# Designing a minibinder for a Tyzzerella single-stranded DNA-binding protein

The target is single-stranded DNA-binding protein from Tyzzerella.

Target sequence: MNKSIFSGRLTANPEIKYSQGVEPIAILNFALAVERKYKKEEEPNVDFVNFVAFGKIAEFISKYCTKGKKIGIIGYLKNKTWKDENNKTKTFTEFIVEEVELLDKKENTENESKGITDEETI

Starting binder sequence: GEYDKALEENQRRNREMKEEGERIVEKIRAEAVKRLENGSLEEALEYLRKDAPNLLIEAAYMLGYGSFEEDYLENFERKLRRRAQ

All structures and outcomes here are computed predictions, and none has been tested experimentally.

## Design 1: Glu58→Gln

Q: What does removing this negative charge from the binder's second helix do?

A: Predicted affinity stays about the same. Glu58 packs against target Trp82 and forms a salt bridge with target Lys90. Neutral Gln58 gives up the bridge but keeps the packing and hydrogen-bonds to Trp82, which may compensate. The starting binder remains the parent sequence.

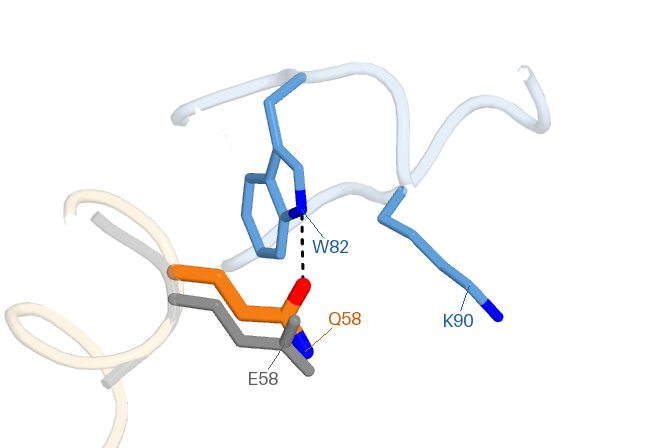
Glu58→Gln with target Trp82 and Lys90, showing the old side chain in gray, the new one in orange and target residues in blue. Throughout, dashed lines are the polar contacts of just the one model drawn; the text follows the consensus of the predictions, so the two can differ.

## Design 2: Ile57→Thr

Q: How does a smaller, polar residue fare at the neighboring position?

A: It leaves predicted binding essentially unchanged. Ile57 only grazes target Lys80, so there is little contact to lose. Thr57 rests against target Trp82, and binder Asn14 gains a hydrogen bond to target Asn50, without a net benefit. Ile57 stays.

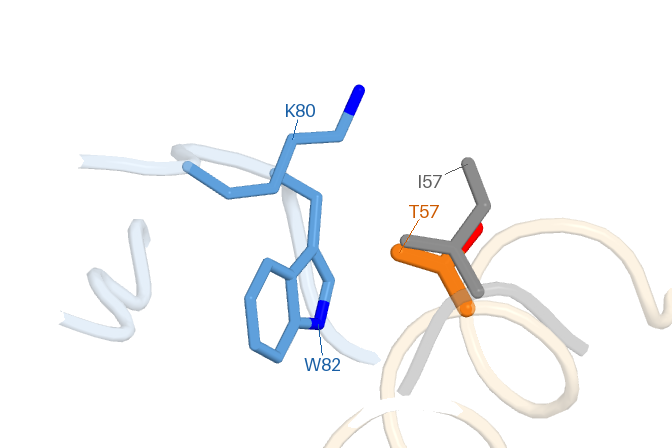
Ile57→Thr with target Lys80 and Trp82.

## Design 3: Leu7→Tyr

Q: What follows from an aromatic ring at this position in the first helix?

A: Predicted affinity holds steady. Like leucine, tyrosine lies against target Thr11 and Phe48, and it also reaches target Lys67. The site accommodates the larger side chain, but the extra reach seems to add little. Leu7 is retained.

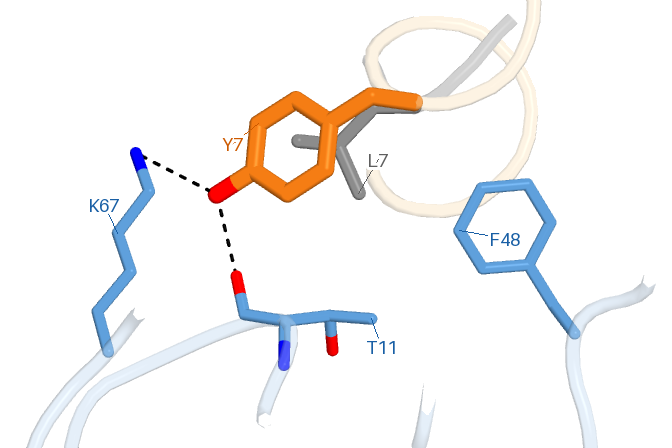
Leu7→Tyr with target Thr11, Phe48 and Lys67.

## Design 4: Glu58→Asp

Q: What if position 58 keeps its charge but is one carbon shorter?

A: Predicted affinity rises. Asp58 still packs against target Trp82, while its salt bridge switches from target Lys90 to Lys80. Nearby, binder Met62 settles against Trp82 and binder Tyr61 hydrogen-bonds to target Glu94. Farther away, binder Tyr3 meets target Phe48. The shorter side chain may let the second helix sit more snugly. This design becomes the parent sequence.

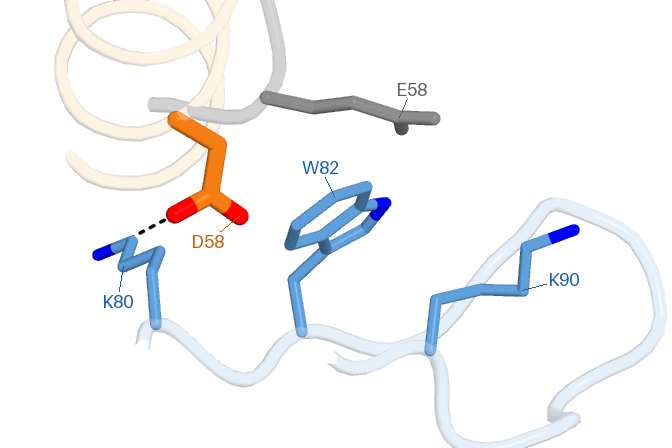
Glu58→Asp with target Lys80, Trp82 and Lys90.

## Design 5: Asp58→Gly

Q: What happens with no side chain here at all?

A: There is no appreciable change in predicted affinity. Glycine loses the salt bridge to target Lys80 and most of the contact with Trp82, and binder Tyr61 and Ser67 lose hydrogen bonds. In exchange, binder Asn54 and Leu55 reach target Lys83 and Asp84, respectively. The bridge is thus replaceable, and compactness may matter more than charge here. Asp58 stays.

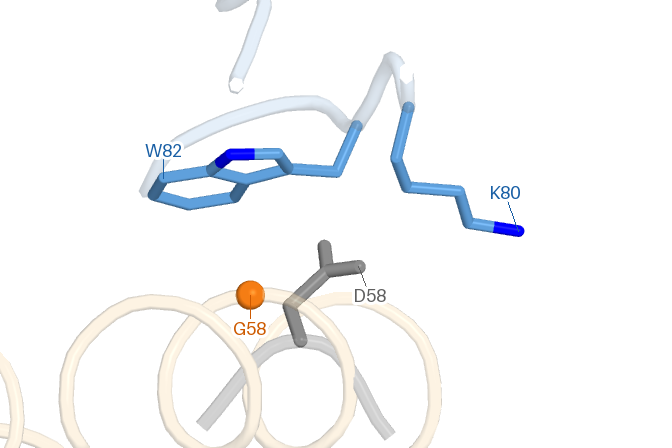
Asp58→Gly with target Lys80 and Trp82.

## Design 6: Tyr61→Lys

Q: How does the second helix respond when a ring gives way to a flexible, positive side chain?

A: The mutation is predicted to boost binding. Tyr61 lies against target Lys80, Phe92 and Glu94, hydrogen-bonding to the last. Lys61 keeps the Lys80 packing, hydrogen-bonds to that residue through its own backbone, and bonds to the backbone of target Thr81.

Binder Asp58 trades its salt bridge for a hydrogen bond to the backbone of target Lys83, and binder Asn14 now touches Phe92. Closer polar pairing along this target strand plausibly outweighs the lost ring contacts. Lys61 joins Asp58 in the parent sequence.

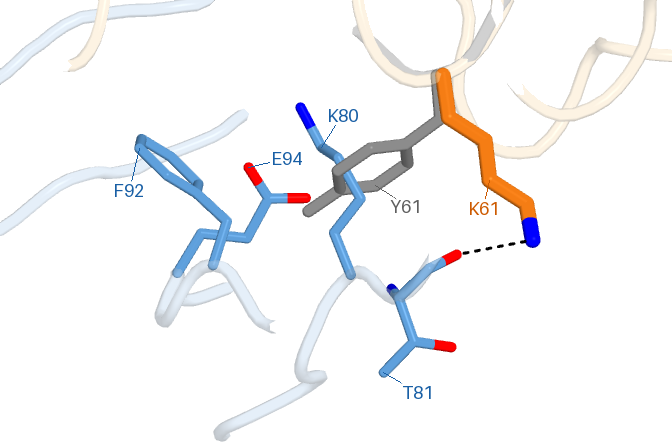
Tyr61→Lys with target Lys80, Thr81, Phe92 and Glu94.

## Design 7: Leu7→Val

Q: What is the effect of a shorter hydrophobic residue at position 7?

A: Predicted affinity falls sharply. Valine still touches target Thr11 and Phe48, though binder Tyr3 loses its contact with Phe48. That alone hardly explains so large a drop. Since leucine and tyrosine both serve, valine may be too short to fill the space, and its branching next to the backbone is less suited to a helix. The parent sequence keeps Leu7.

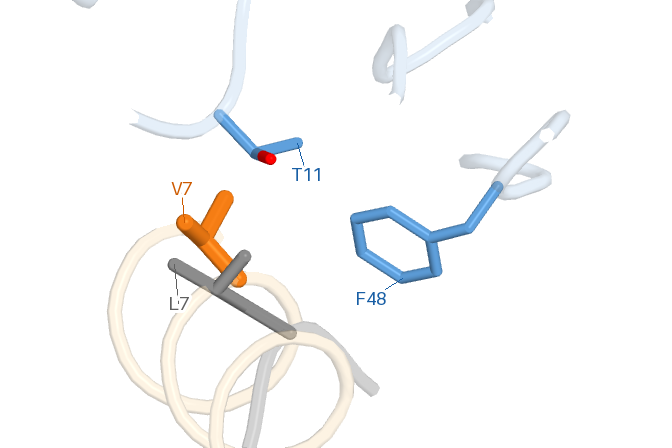
Leu7→Val with target Thr11 and Phe48.

## Design 8: Asp71→Glu

Q: Does lengthening this acidic side chain in the third helix matter?

A: Predicted affinity barely moves. Glu71 preserves the contact with target Gly21 and adds hydrogen bonds to target Ser19 and the Gly21 backbone. Such bonds on a loop may merely replace bonds to water. The mutation is not carried forward.

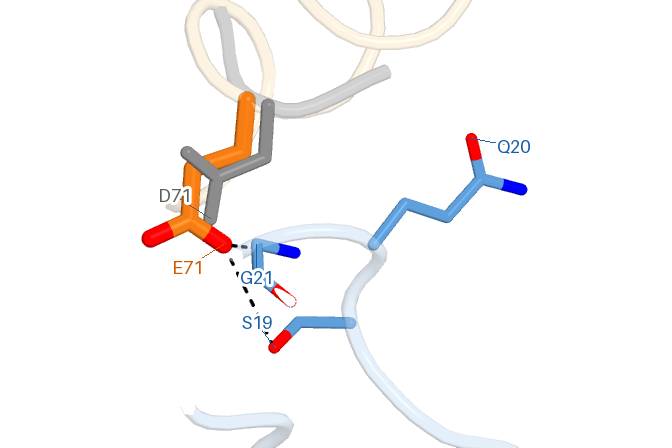
Asp71→Glu with target Ser19, Gln20 and Gly21.

## Design 9: Tyr3→Ile

Q: How does an aliphatic side chain compare with the ring near the binder's N-terminus?

A: It is predicted to diminish binding greatly. Tyr3 covers target Val46 and Phe48, whereas the isoleucine design cannot be placed reliably on the target, so its contacts are unknown. A broad ring may be needed to span this hydrophobic patch. Tyr3 remains.

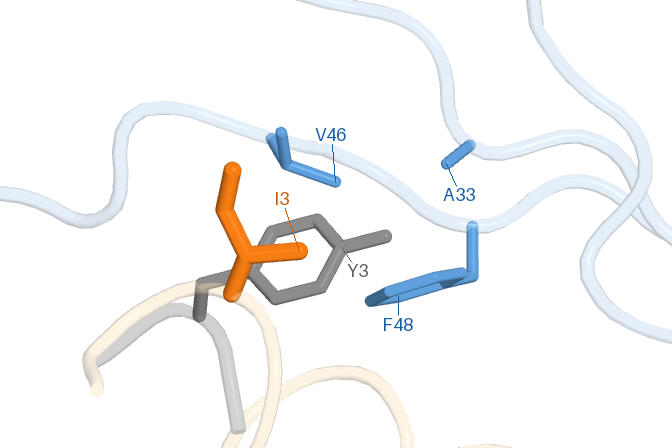
Tyr3→Ile with target Ala33, Val46 and Phe48.

## Design 10: Tyr65→Asp

Q: What comes of placing an acid in the loop between the second and third helices?

A: Predicted affinity falls steeply. Tyr65 leans on target Lys17, and although aspartate might seem a natural partner for lysine, the design yields no dependable binding arrangement. The ring may supply packing along the lysine's hydrocarbon chain, or support the binder's loop, in a way a short acid cannot. Tyr65 is kept.

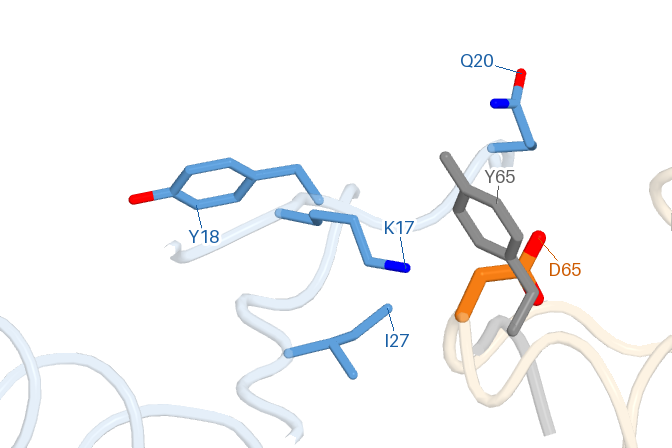
Tyr65→Asp with target Lys17, Tyr18, Gln20 and Ile27.

## Design 11: Lys61→Arg

Q: How do the two basic residues compare at position 61?

A: With arginine, predicted affinity falls. The binder's backbone still hydrogen-bonds to target Lys80, but the packing on Lys80 and the bond to the target's Thr81 backbone disappear. Positive charge alone is insufficient, and the broad guanidinium group may fit less well than lysine's compact amine. Lys61 stays.

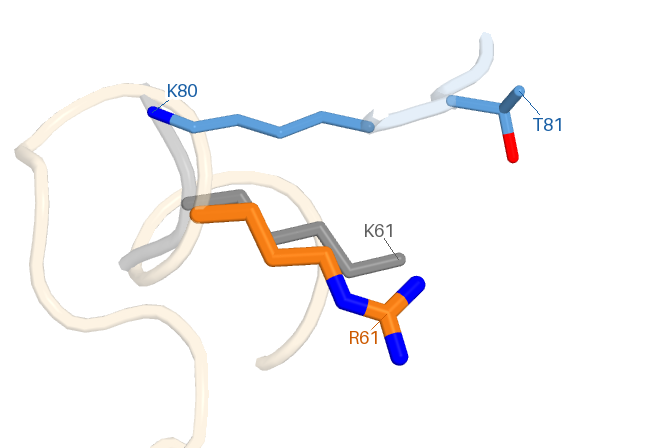
Lys61→Arg with target Lys80 and Thr81.

## Design 12: Arg78→Leu

Q: What does a hydrophobic residue do at this point in the third helix?

A: Predicted binding is much the same. Binder Arg78 only brushes target Gln20, and leucine makes no persistent contact with the target. The position appears peripheral, and the parent sequence is unchanged.

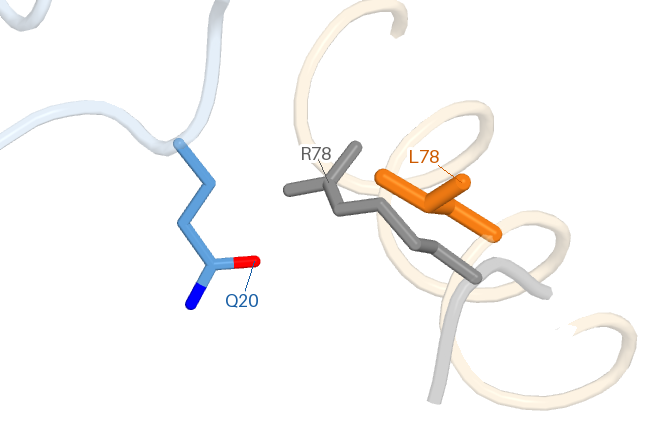
Arg78→Leu with target Gln20.

## Design 13: Glu2→Phe

Q: What results from exchanging an acid for a ring at the start of the first helix?

A: Predicted affinity remains level. Both residues lie against target Glu42, Glu43 and Pro44. Removing a negative charge beside this acidic loop might be expected to help, but binder Glu20 also comes up against the like-charged target Asp84, possibly offsetting any benefit. Glu2 is retained.

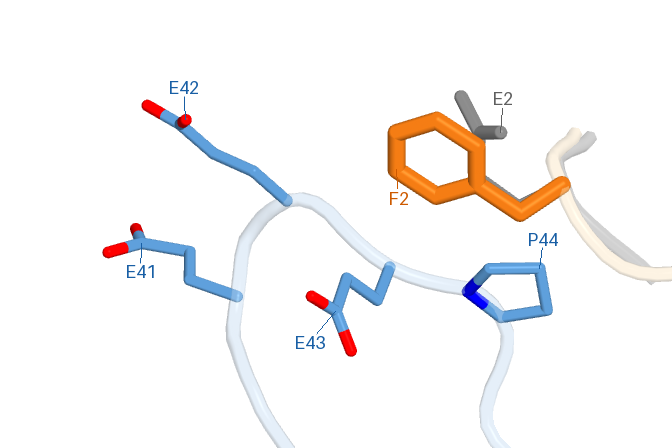
Glu2→Phe with target Glu41, Glu42, Glu43 and Pro44.

## Design 14: Asn10→Phe

Q: What if a small polar residue farther along the first helix becomes aromatic?

A: Predicted affinity rises. Asn10 touches target Phe48 and hydrogen-bonds to target Asn50. Phenylalanine gives up that bond but packs against both residues and reaches target Ala31. Covering more of this largely nonpolar strand surface probably repays the lost bond. Binder Glu20 also gains contact with target Asp84. The parent sequence now carries Phe10, Asp58 and Lys61.

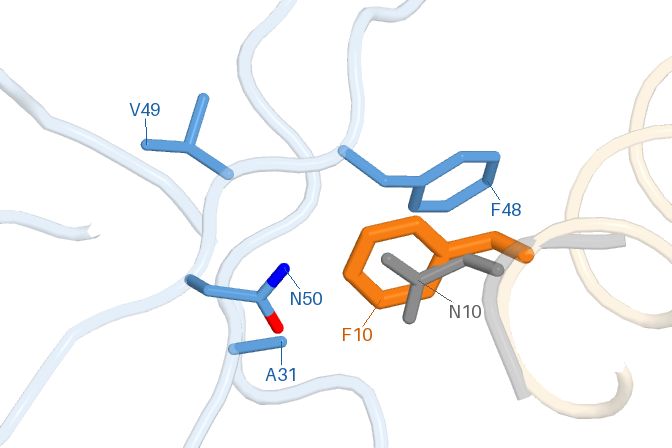
Asn10→Phe with target Ala31, Phe48, Val49 and Asn50.

## Design 15: Ala6→Lys

Q: How does a long, basic residue fare one helical turn earlier?

A: Predicted affinity neither rises nor falls appreciably. Lysine keeps alanine's contacts with target Pro44 and Phe48, and adds packing and a hydrogen bond at the target's Val46, the bond going to its backbone. However, it approaches the positive target Arg36, and binder Glu2 loses touch with target Glu42 and Glu43. These effects may cancel. Ala6 stays.

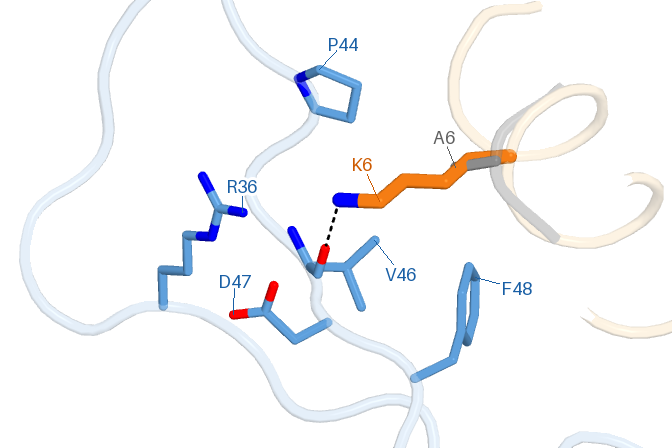
Ala6→Lys with target Arg36, Pro44, Val46, Asp47 and Phe48.

## Design 16: Ala6→Met

Q: And a long, uncharged residue in the same place?

A: Methionine makes little difference to predicted binding. It touches target Pro44 and Phe48, just as alanine does. Binder Tyr3 gains contact with target Ala33, while binder Glu2 leaves the loop from Glu42 to Pro44. Position 6 seems to tolerate length without profiting from it, and the parent sequence stands.

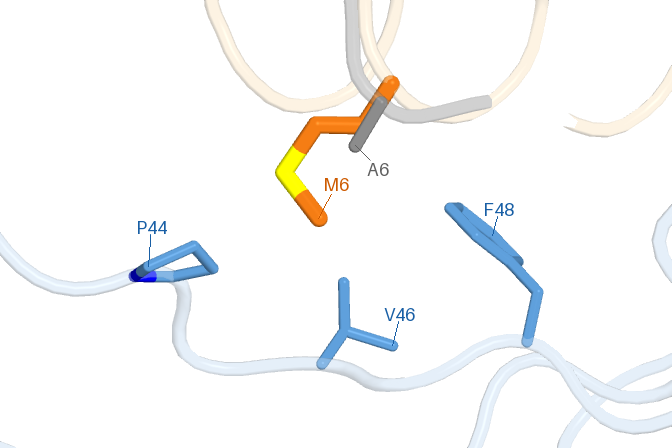
Ala6→Met with target Pro44, Val46 and Phe48.

## Design 17: Lys61→Asn

Q: What does a short, neutral amide do at position 61?

A: The mutation is predicted to diminish binding. Asn61 rests against target Lys80 but lacks the hydrogen bonds to Lys80 and Thr81. Binder Glu20 also loses its contacts with target Asp84 and Glu85. Tyrosine, arginine and asparagine all miss the Thr81 backbone bond, suggesting that lysine's reach and slender shape suit this site. Lys61 is kept.

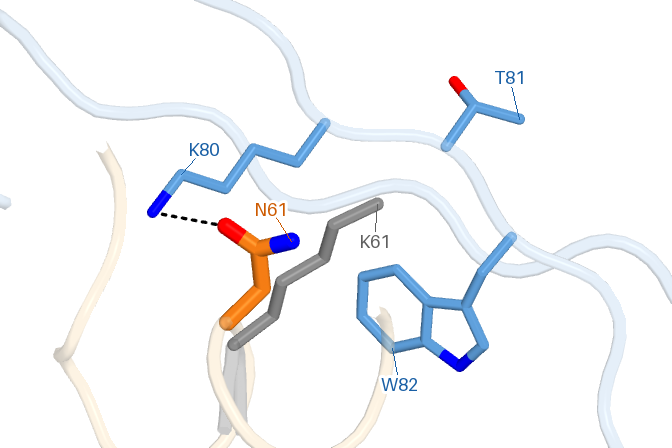
Lys61→Asn with target Lys80, Thr81 and Trp82.

## Design 18: Phe10→Trp

Q: What is the effect of a larger ring system at position 10?

A: Predicted affinity falls a long way. Tryptophan packs against target Phe48 and Asn50 and hydrogen-bonds to Asn50, but loses contact with target Ala31. Binder Glu2 also leaves its target loop, though that happens without penalty in design 16. More likely, the indole is too bulky to sit where phenylalanine does. Phe10 remains.

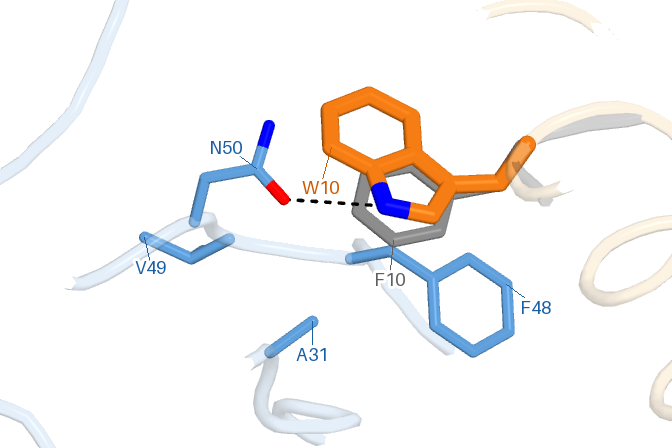
Phe10→Trp with target Ala31, Phe48, Val49 and Asn50.

## The resulting binder

Design 14 is the best overall, combining Asn10→Phe + Glu58→Asp + Tyr61→Lys. Its predicted affinity is far above that of the starting binder, and its interface is modelled with confidence.

Final binder sequence: GEYDKALEEFQRRNREMKEEGERIVEKIRAEAVKRLENGSLEEALEYLRKDAPNLLIDAAKMLGYGSFEEDYLENFERKLRRRAQ

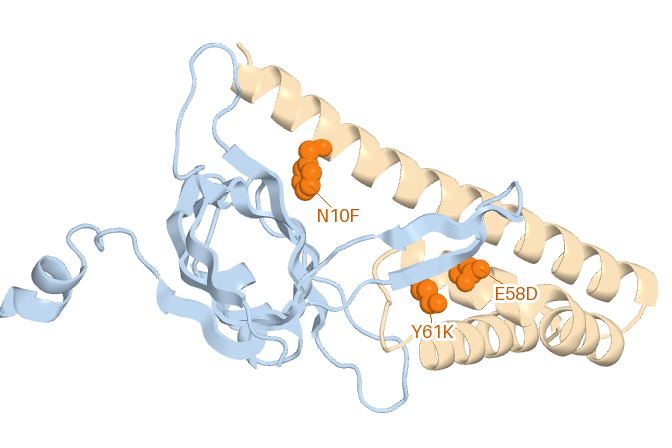
The final complex, with the target in pale blue, the binder in pale orange and side chains that differ from the start as orange spheres.

## What the predictions favor for this target

Around target Phe48, the predictions favor closely fitted hydrophobic side chains on the binder's first helix: tyrosine at 3, leucine or tyrosine at 7, and phenylalanine at 10. Size and shape appear to matter, since Ile3, Val7 and Trp10 each greatly diminish predicted binding.

Along target Lys80 to Lys83, they favor a compact residue at binder position 58, aspartate or even glycine, and lysine at 61, which reaches the Thr81 backbone. Tyrosine, arginine and asparagine at 61 are all predicted to bind less well. Beside target Lys17, they favor keeping binder Tyr65 and avoiding aspartate.

Binder Met17 and Met62 against target Trp82, and binder Phe68 against target Ile25, Ile27 and Phe54, also contribute to the modelled interface, though they go unmutated here. Binder positions 2, 6, 57, 71 and 78 tolerate the mutations tried, and extra contacts there bring no clear predicted gain.